# Fitting a minibinder to a TrmB-family protein

How does a small helical protein hold on to a surface that is mostly hydrocarbon, with charges at its rim? It must shield oily side chains from water without crowding them or stranding polar groups. This site, formed by strands and a helix, belongs to a TrmB N-terminal domain-containing transcription regulator from the TACK group.

Target sequence: MGDGNIDKFIRVLRELGFTTYESKVLACLSLRREALKVSELSMMTDLPRTKVYSVISSLNEEGFVKVHSGRPLKVSAPSPNEMASLLAERVIENARARLNVISRLYSLNLDEGLWIFERSIIPVRGENVISKMARIIINSAKERINLVISEKNVNLIPKLPNIDIRAVLETPSIQPRLGIPKVNCRVVGKHGIFMISNERACILSDEGLKSGVYASEGPLLSALLNLFRGLYNSGSPVIS

Starting 65-residue binder: MSELIKLILKSLHDVLKEEGRIDISYEEFEKRFEEFVKKNPDLGDFFEVLVEFYREIRRERRRRR

In silico complex, binder last:
Amino acid sequence: MGDGNIDKFIRVLRELGFTTYESKVLACLSLRREALKVSELSMMTDLPRTKVYSVISSLNEEGFVKVHSGRPLKVSAPSPNEMASLLAERVIENARARLNVISRLYSLNLDEGLWIFERSIIPVRGENVISKMARIIINSAKERINLVISEKNVNLIPKLPNIDIRAVLETPSIQPRLGIPKVNCRVVGKHGIFMISNERACILSDEGLKSGVYASEGPLLSALLNLFRGLYNSGSPVIS
Amino acid sequence: MSELIKLILKSLHDVLKEEGRIDISYEEFEKRFEEFVKKNPDLGDFFEVLVEFYREIRRERRRRR
């Protein structure tokens, strides 16, 4: 294999997010069929042994190299099929991250069906984006809406549908402004949070709507819903 | 690190531990997050860091075969 091919491979790996050192080590190992000593890798990559050990440790944790115990320690690449699968997964995750950024940059003017990124976790910024996503979550709810609302952002809440709605409020005075039954509200005082969820998705941010996260799948969605339940259960009833 | 991010991390740790996806303490989990923040200085927003940290946890699980 010519030197021009290894350089191209290194450039592709860097584009996938590997460091220069990681890319050199991976390229050398991927072009060989046998396990190499750390000393051999150090010479082939022109990296100090201490850097090679550090890179190998990091790559091994991610599965991009295999470490063979012994004296001396040896390292190899996984099979070509395994390597291709690992790299493909990295490409897919990078593409998903870019699509999430693109959605934020072009605002949420997409059709309502495209606003809910099913099976997605997205960082979000700014009042316009966060309030639009909150409205979509409210308007798409079929069974339940959960709210965490402060005085700052009660005016952002659209007319609520007649379904099961539970709310965590900064003050009791917010309750009549939302029109939610008192029995469904809990007061926790100043909390600094803005959170809206339905049965499938949640958006959570600071009360100033500067920064937040949208989640519609997995452990992070469960964590946000559990956070709501904890706040709700710690609150005081609204008493007239 | 904001109190809101800490609340999310604690809840996420509880969920992951209950689902059997991790077995480390919350203190260790929080330290891994703090180390991840240091490794990614270009991510200035803690919510962006949180999302990338979550994605890293998912990738680590997929590679443990």
């Amino acid at each position: 294999m010519g030197d021009g091919n290894i350089d191209k491979f290194i450039r592709v790996l860097r584009e996938l997010g590997f460091t220069t050192y990681e890319s050199k080590v991976l390229a050398c190992l991927s072009l060989r069929r046998e396990a190499l000593k750390v000393s051999e890798l150090s010479m082939m990559t022109d990296l100090p042994r201490t850097k090679v050990y550090s890179v190998i440790s990091s790559l091994n944790e991610e599965g991009f190299v295999k470490v063979h115990s012994g004296r001396p320690l040896k390292v190899s690449a996984p099979s070509p099929n395994e390597m291709a699968s690992l790299l493909a997964e990295r490409v897919i995750e990078n593409a998903r991250a870019r699509l999430n950024v693109i959605s934020r940059l072009y605002s949420l003017n997409l059709d309502e069906g495209l606003w809910i990124f099913e099976r997605s976790i997205i960082p979000v910024r700014g009042e316009n984006v966060i309030s639009k996503m909150a409205r979509i979550i409210i308007n798409s709810a079929k069974e339940r809406i959960n709210l965490v609302i402060s005085e700052k952002n009660v005016n952002l809440i659209p007319k609520l549908p007649n379904i099961d709605i539970r709310a965590v409020l900064e003050t009791p005075s917010i309750q009549p402004r939302l029109g939610i039954p008192k029995v469904n509200c809990r007061v926790v005082g100043k909390h600094g949070i803005f959170m809206i969820s339905n049965e499938r998705a949640c958006i959570l941010s600071d009360e100033g709507l500067k920064s937040g996260v949208y989640a519609s799948e997995g452990p992070l969605l469960s964590a946000l819903l559990n956070l709501f339940r904890g706040l709700y259960n710690s609150g005081s009833p609204v008493i007239s | 690190m904001s109190e809101l991010i800490k609340l999310i991390l604690k809840s996420l740790h509880d969920v992951l531990k209950e689902e059997g996806r991790i077995d480390i303490s919350y203190e260790e989990f929080e330290k891994r997050f703090e180390e991840f923040v240091k490794k990614n200085p270009d991510l200035g927003d803690f919510f962006e860091v949180l999302v990338e940290f979550y994605r890293e946890i998912r990738r680590e699980r997929r590679r443990r075969r």

All structures and binding effects described here come from prediction, not experiment.

The binder's first and third helices face the site. Each candidate mutates the binder and is compared with the best design so far.

## 1. Positions 15, 47 and 55

What follows from V to I at position 15, F to Y at 47 and R to E at 55? Predicted affinity decreases sharply. In helix 1, I15 keeps the same neighbors. In helix 3, Y47 adds target S205 to its contacts, while E55 loses a hydrogen bond to the backbone of target I121. The binder shifts, and its S11 trades a hydrogen bond with target A223 for one with N226. No single mutation can be blamed.

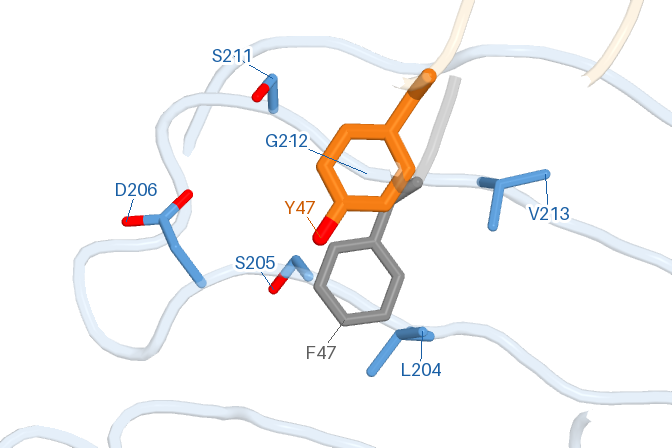
F to Y at 47 near target L204, S205 and V213, with the old side chain gray, the new one orange and target residues blue. Here and below, any dashes link polar atoms that lie close in one sampled model; the text counts only contacts that most of the models share.

## 2. Positions 16, 55 and 56

How about L to N at position 16, R to V at 55 and E to K at 56? The combination is computed to be very unfavorable, with no reliable bound arrangement. Binder L16 had rested on target P219, and R55 had bonded to I121; E56 had no steady partner. Polar asparagine may be a poor cover for a proline ring.

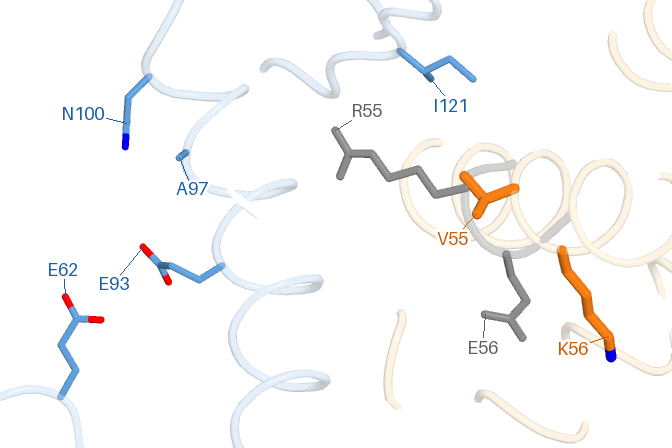
R to V at 55 and E to K at 56, with target residues including E62 and I121.

## 3. Positions 8 and 37

What if I becomes V at position 8 and V becomes A at 37? The modelled interaction gets stronger, and both mutations are kept. V8 still meets target L224, while position 37, in helix 2, has no steady target contact either way. The binder moves, so the smaller side chains may let it settle better, though neither is tested alone.

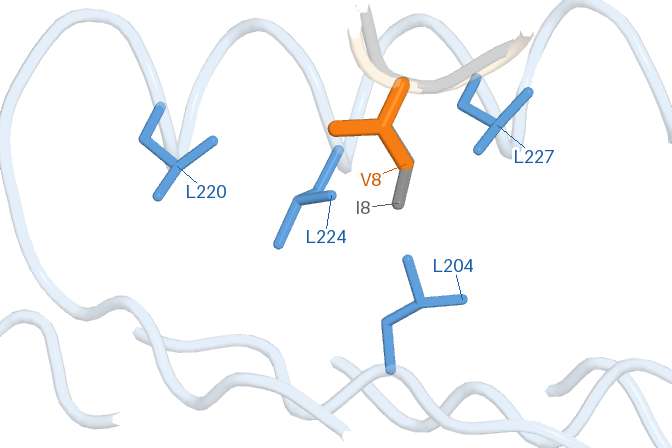
I to V at 8 near target L204, L224 and L227, with the old binder laid onto the new pose.

## 4. Positions 7, 48 and 64

Now consider L to Y at position 7, E to D at 48 and R to K at 64: better or worse? This candidate is far inferior by the score. Y7 stays against target L227, and K64 makes no steady contact. The shorter D48 keeps the salt bridge to target R125 but leaves P123. Lost nonpolar contact or tyrosine's bulk could be responsible.

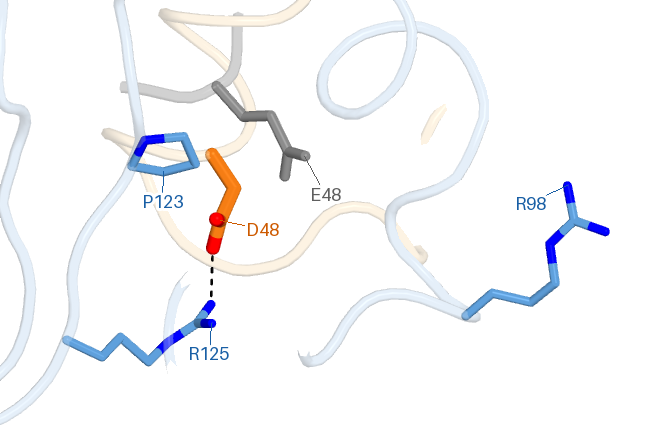
E to D at 48, with target R98, P123 and R125.

## 5. Positions 21, 42 and 58

What comes of R to Y at position 21, D to N at 42 and R to M at 58? Predicted affinity increases, and all three join the best design so far. Loop residue Y21 lies against target P219, as arginine did, and its flat ring may suit proline better. N42 loses a faint contact with target E15, perhaps easing like-charge repulsion. M58 gives up a salt bridge to target E217, and binder L12 moves from target P219 to L220. The credit cannot be divided.

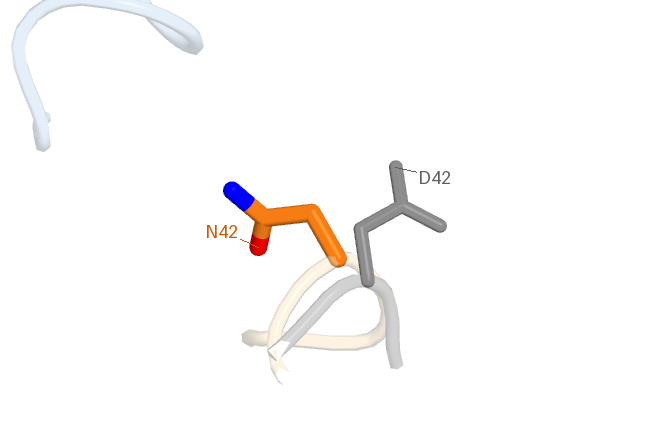
D to N at 42, with the old binder laid onto the new pose and no target residue close enough to draw.

## 6. Positions 11, 16 and 54

Where do S to L at position 11, L to W at 16 and Y to L at 54 lead? They are expected to hurt badly, and no dependable pose emerges. Binder S11 had sat against target A223, and L16 against P219, where larger replacements may not fit. Y54 had covered target I121, P219 and L220 and hydrogen-bonded to the L220 backbone, which leucine's side chain cannot do.

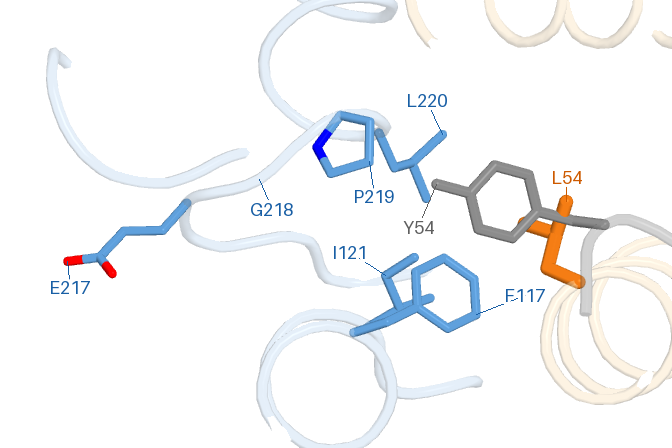
Y to L at 54, with target residues including I121, P219 and L220.

## 7. Positions 55 and 59

And R to H at position 55 with R to K at 59? Predicted affinity hardly moves, so neither is kept. H55 only grazes target I121, and position 59 has no steady partner. The lost backbone hydrogen bond appears dispensable, making it an unlikely sole cause of the declines in candidates 1 and 2.

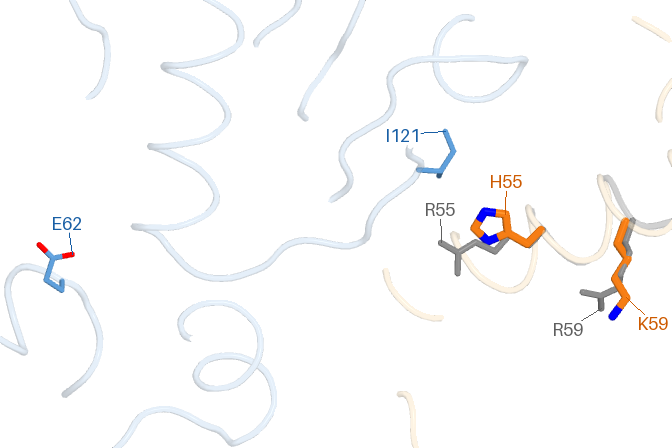
R to H at 55 and R to K at 59, with target E62 and I121.

## 8. Positions 4, 11 and 47

What do L to P at position 4, S to G at 11 and F to I at 47 produce? The modelled interaction gets much weaker. P4 abandons target I193, L204, S205 and D206 for H191, and G11 nearly loses A223. I47 keeps its partners, but the binder shifts. Proline and glycine both tend to destabilize helices, so helix 1 may suffer too.

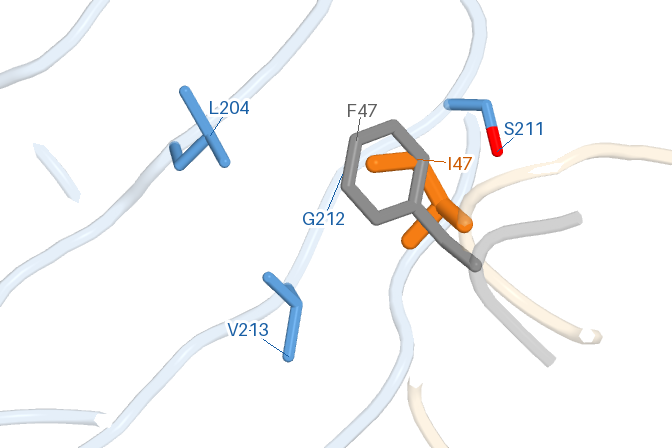
F to I at 47, with target L204, S211, G212 and V213.

## 9. Positions 7 and 16

How does the binder fare with L to K at position 7 and L to R at 16? The pair is computed to be unfavorable. K7 still lies along target L227, but R16 scarcely reaches P219. Charged side chains probably cover these nonpolar spots less well than leucine.

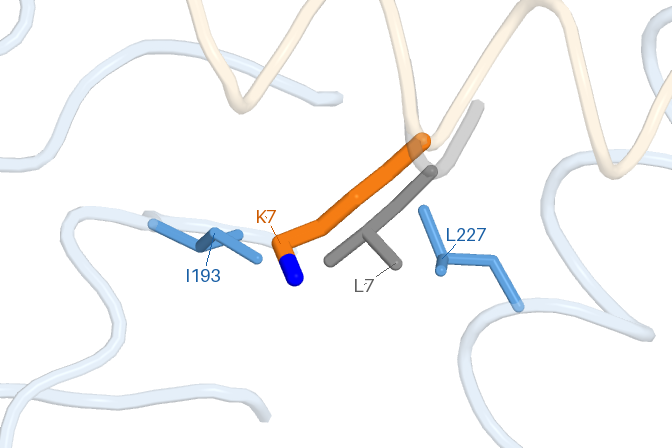
L to K at 7, with target I193 and L227.

## 10. Positions 7 and 47

What about L to W at position 7 and F to H at 47? Predicted affinity decreases steeply. W7 adds target I193 and L231, but binder V8 loses target L224. H47 gains a hydrogen bond to the backbone of target S211 while leaving L204. The new contacts seem not to repay the lost hydrophobic packing.

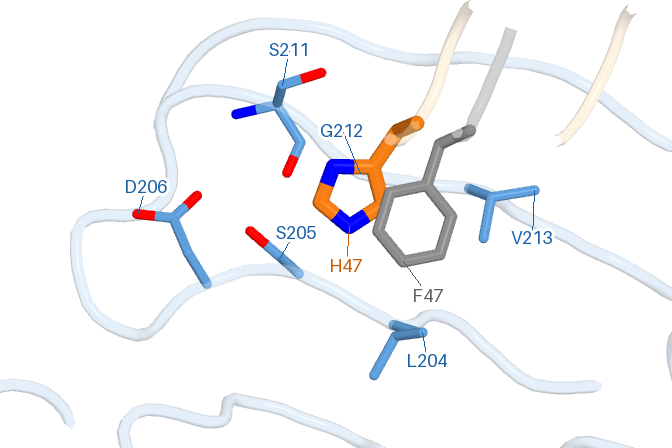
F to H at 47, with target residues including L204, S205 and S211.

## 11. Positions 16, 51 and 54

What is the effect of L to Y at position 16, V to L at 51 and Y to W at 54? They are expected to hurt greatly, leaving no trustworthy bound pose. Binder V51 had fitted against target I121 and P123, while L16 and Y54 shared P219. All three replacements are larger, so crowding is plausible.

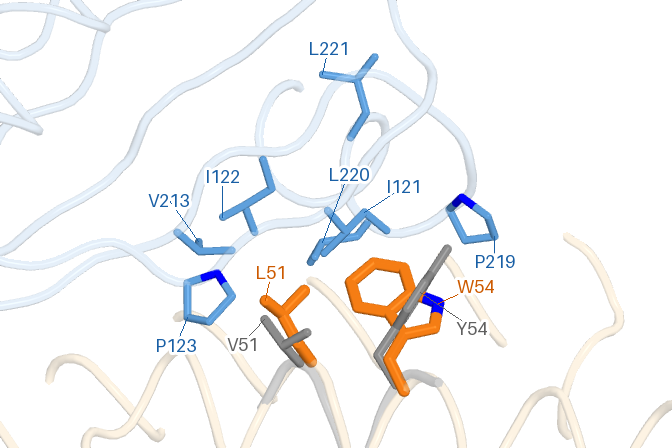
Y to W at 54 and V to L at 51 near target I121, P123 and L220, with the variant laid onto the earlier design's pose.

## 12. Positions 12 and 45

How do L to F at position 12 and D to K at 45 compare? The result is markedly inferior by the score. F12 keeps target L220 and A223, but binder V8 loses target L224. Loop residue K45 drops a hydrogen bond to target S211 and brings positive charge beside R125. Repulsion and added bulk may both contribute.

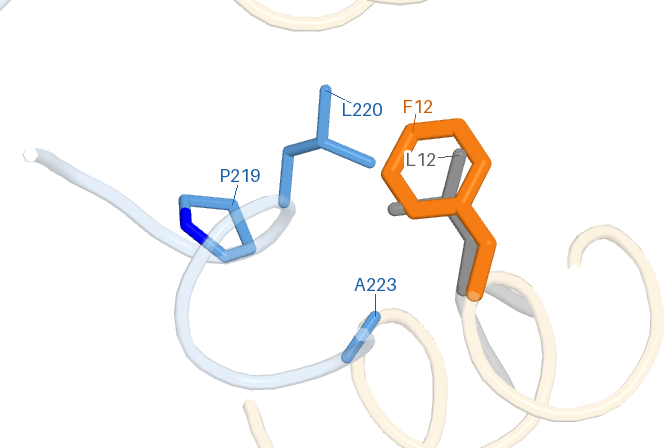
L to F at 12, with target P219, L220 and A223.

## 13. Positions 4 and 16

What happens with L to E at position 4 and L to M at 16? The modelled interaction weakens considerably. E4 retains only target I193, and M16 just brushes P219. The binder shifts, pulling its L7 and V8 off target L227 and L224. This suggests that the two replaced leucines help seat helix 1.

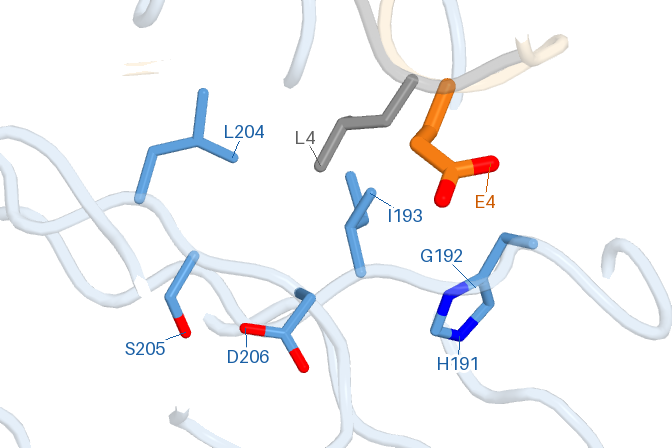
L to E at 4, with target residues including I193, L204 and D206.

## 14. Positions 41, 48 and 55

Where do P to A at position 41, E to W at 48 and R to N at 55 leave the design? About level by the score, so they are not adopted. A41 and N55 have no steady target contact. W48 loses the salt bridge to target R125 but stays on P123, hinting that packing matters more here than charge.

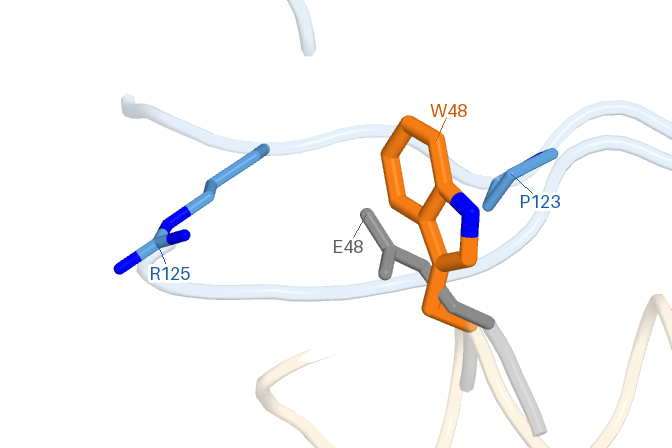
E to W at 48, with target P123 and R125.

## 15. Positions 46 and 58

What about F to G at position 46 and M to K at 58? The pair is computed to be roughly neutral and is set aside. Position 46 has no steady target contact before or after. K58 comes only marginally into reach of target E217, so restoring positive charge seems to add little.

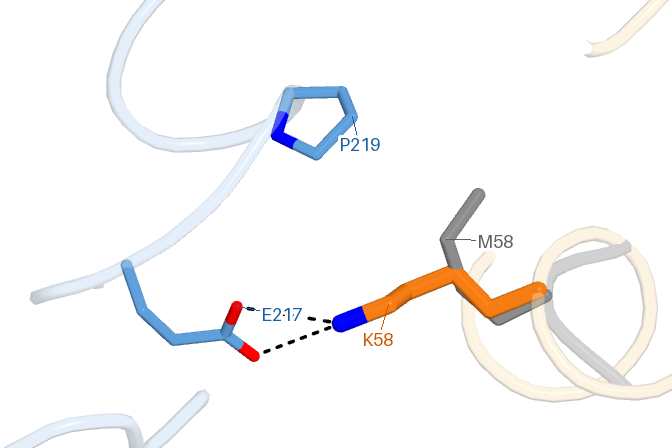
M to K at 58, with target E217 and P219.

## 16. Positions 11 and 48

What results from S to A at position 11 and E to V at 48? Predicted affinity is essentially unchanged, and neither is carried forward. A11 and V48 give up a hydrogen bond and a salt bridge but still rest on target A223 and P123. Close nonpolar contact appears sufficient at both positions.

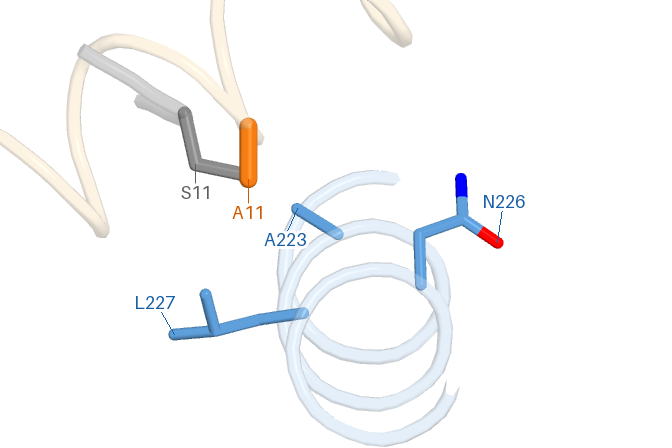
S to A at 11, with target A223, N226 and L227.

## What this target wants

The best design overall is candidate 5, which includes the mutations of candidate 3. It is far superior to the start by the score, with a confidently predicted interface.

Final sequence: MSELIKLVLKSLHDVLKEEGYIDISYEEFEKRFEEFAKKNPNLGDFFEVLVEFYREIMRERRRRR

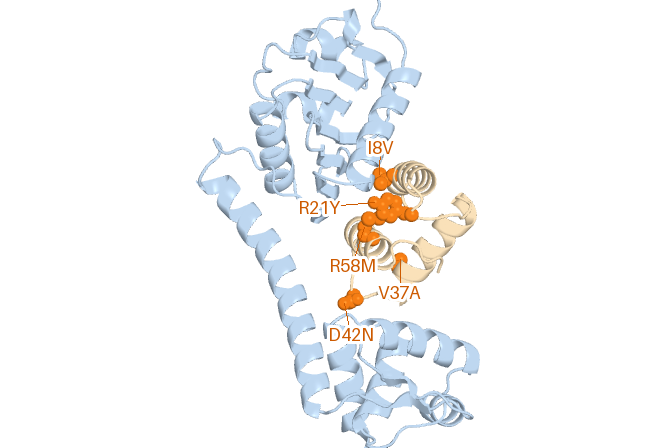
The final complex, with the target pale blue, the binder pale orange and side chains that differ from the start as orange spheres.

The predictions favor well-fitted nonpolar side chains, though combined mutations make each preference an inference. On binder helix 1, that means leucine at 4, 7, 12 and 16, against target I193, L227, L220 and P219 respectively. It also means valine at 8, against L204 and L224, and at 15, against P219 and A223. Position 11 suits serine or alanine, and the following loop offers Y21 to target P219.

On helix 3, the favored residues are F47 against target L204 and V213, V51 against I121 and P123, and Y54 against I121, P219 and L220. Binder position 48 accepts varied side chains that reach target P123, while 55 and 58 need not keep their polar contacts.

The predictions argue against enlarging the binder's central contact residues, placing charges at 4, 7 or 16, putting proline or glycine in helix 1, and replacing D45 with a positive residue beside target R125.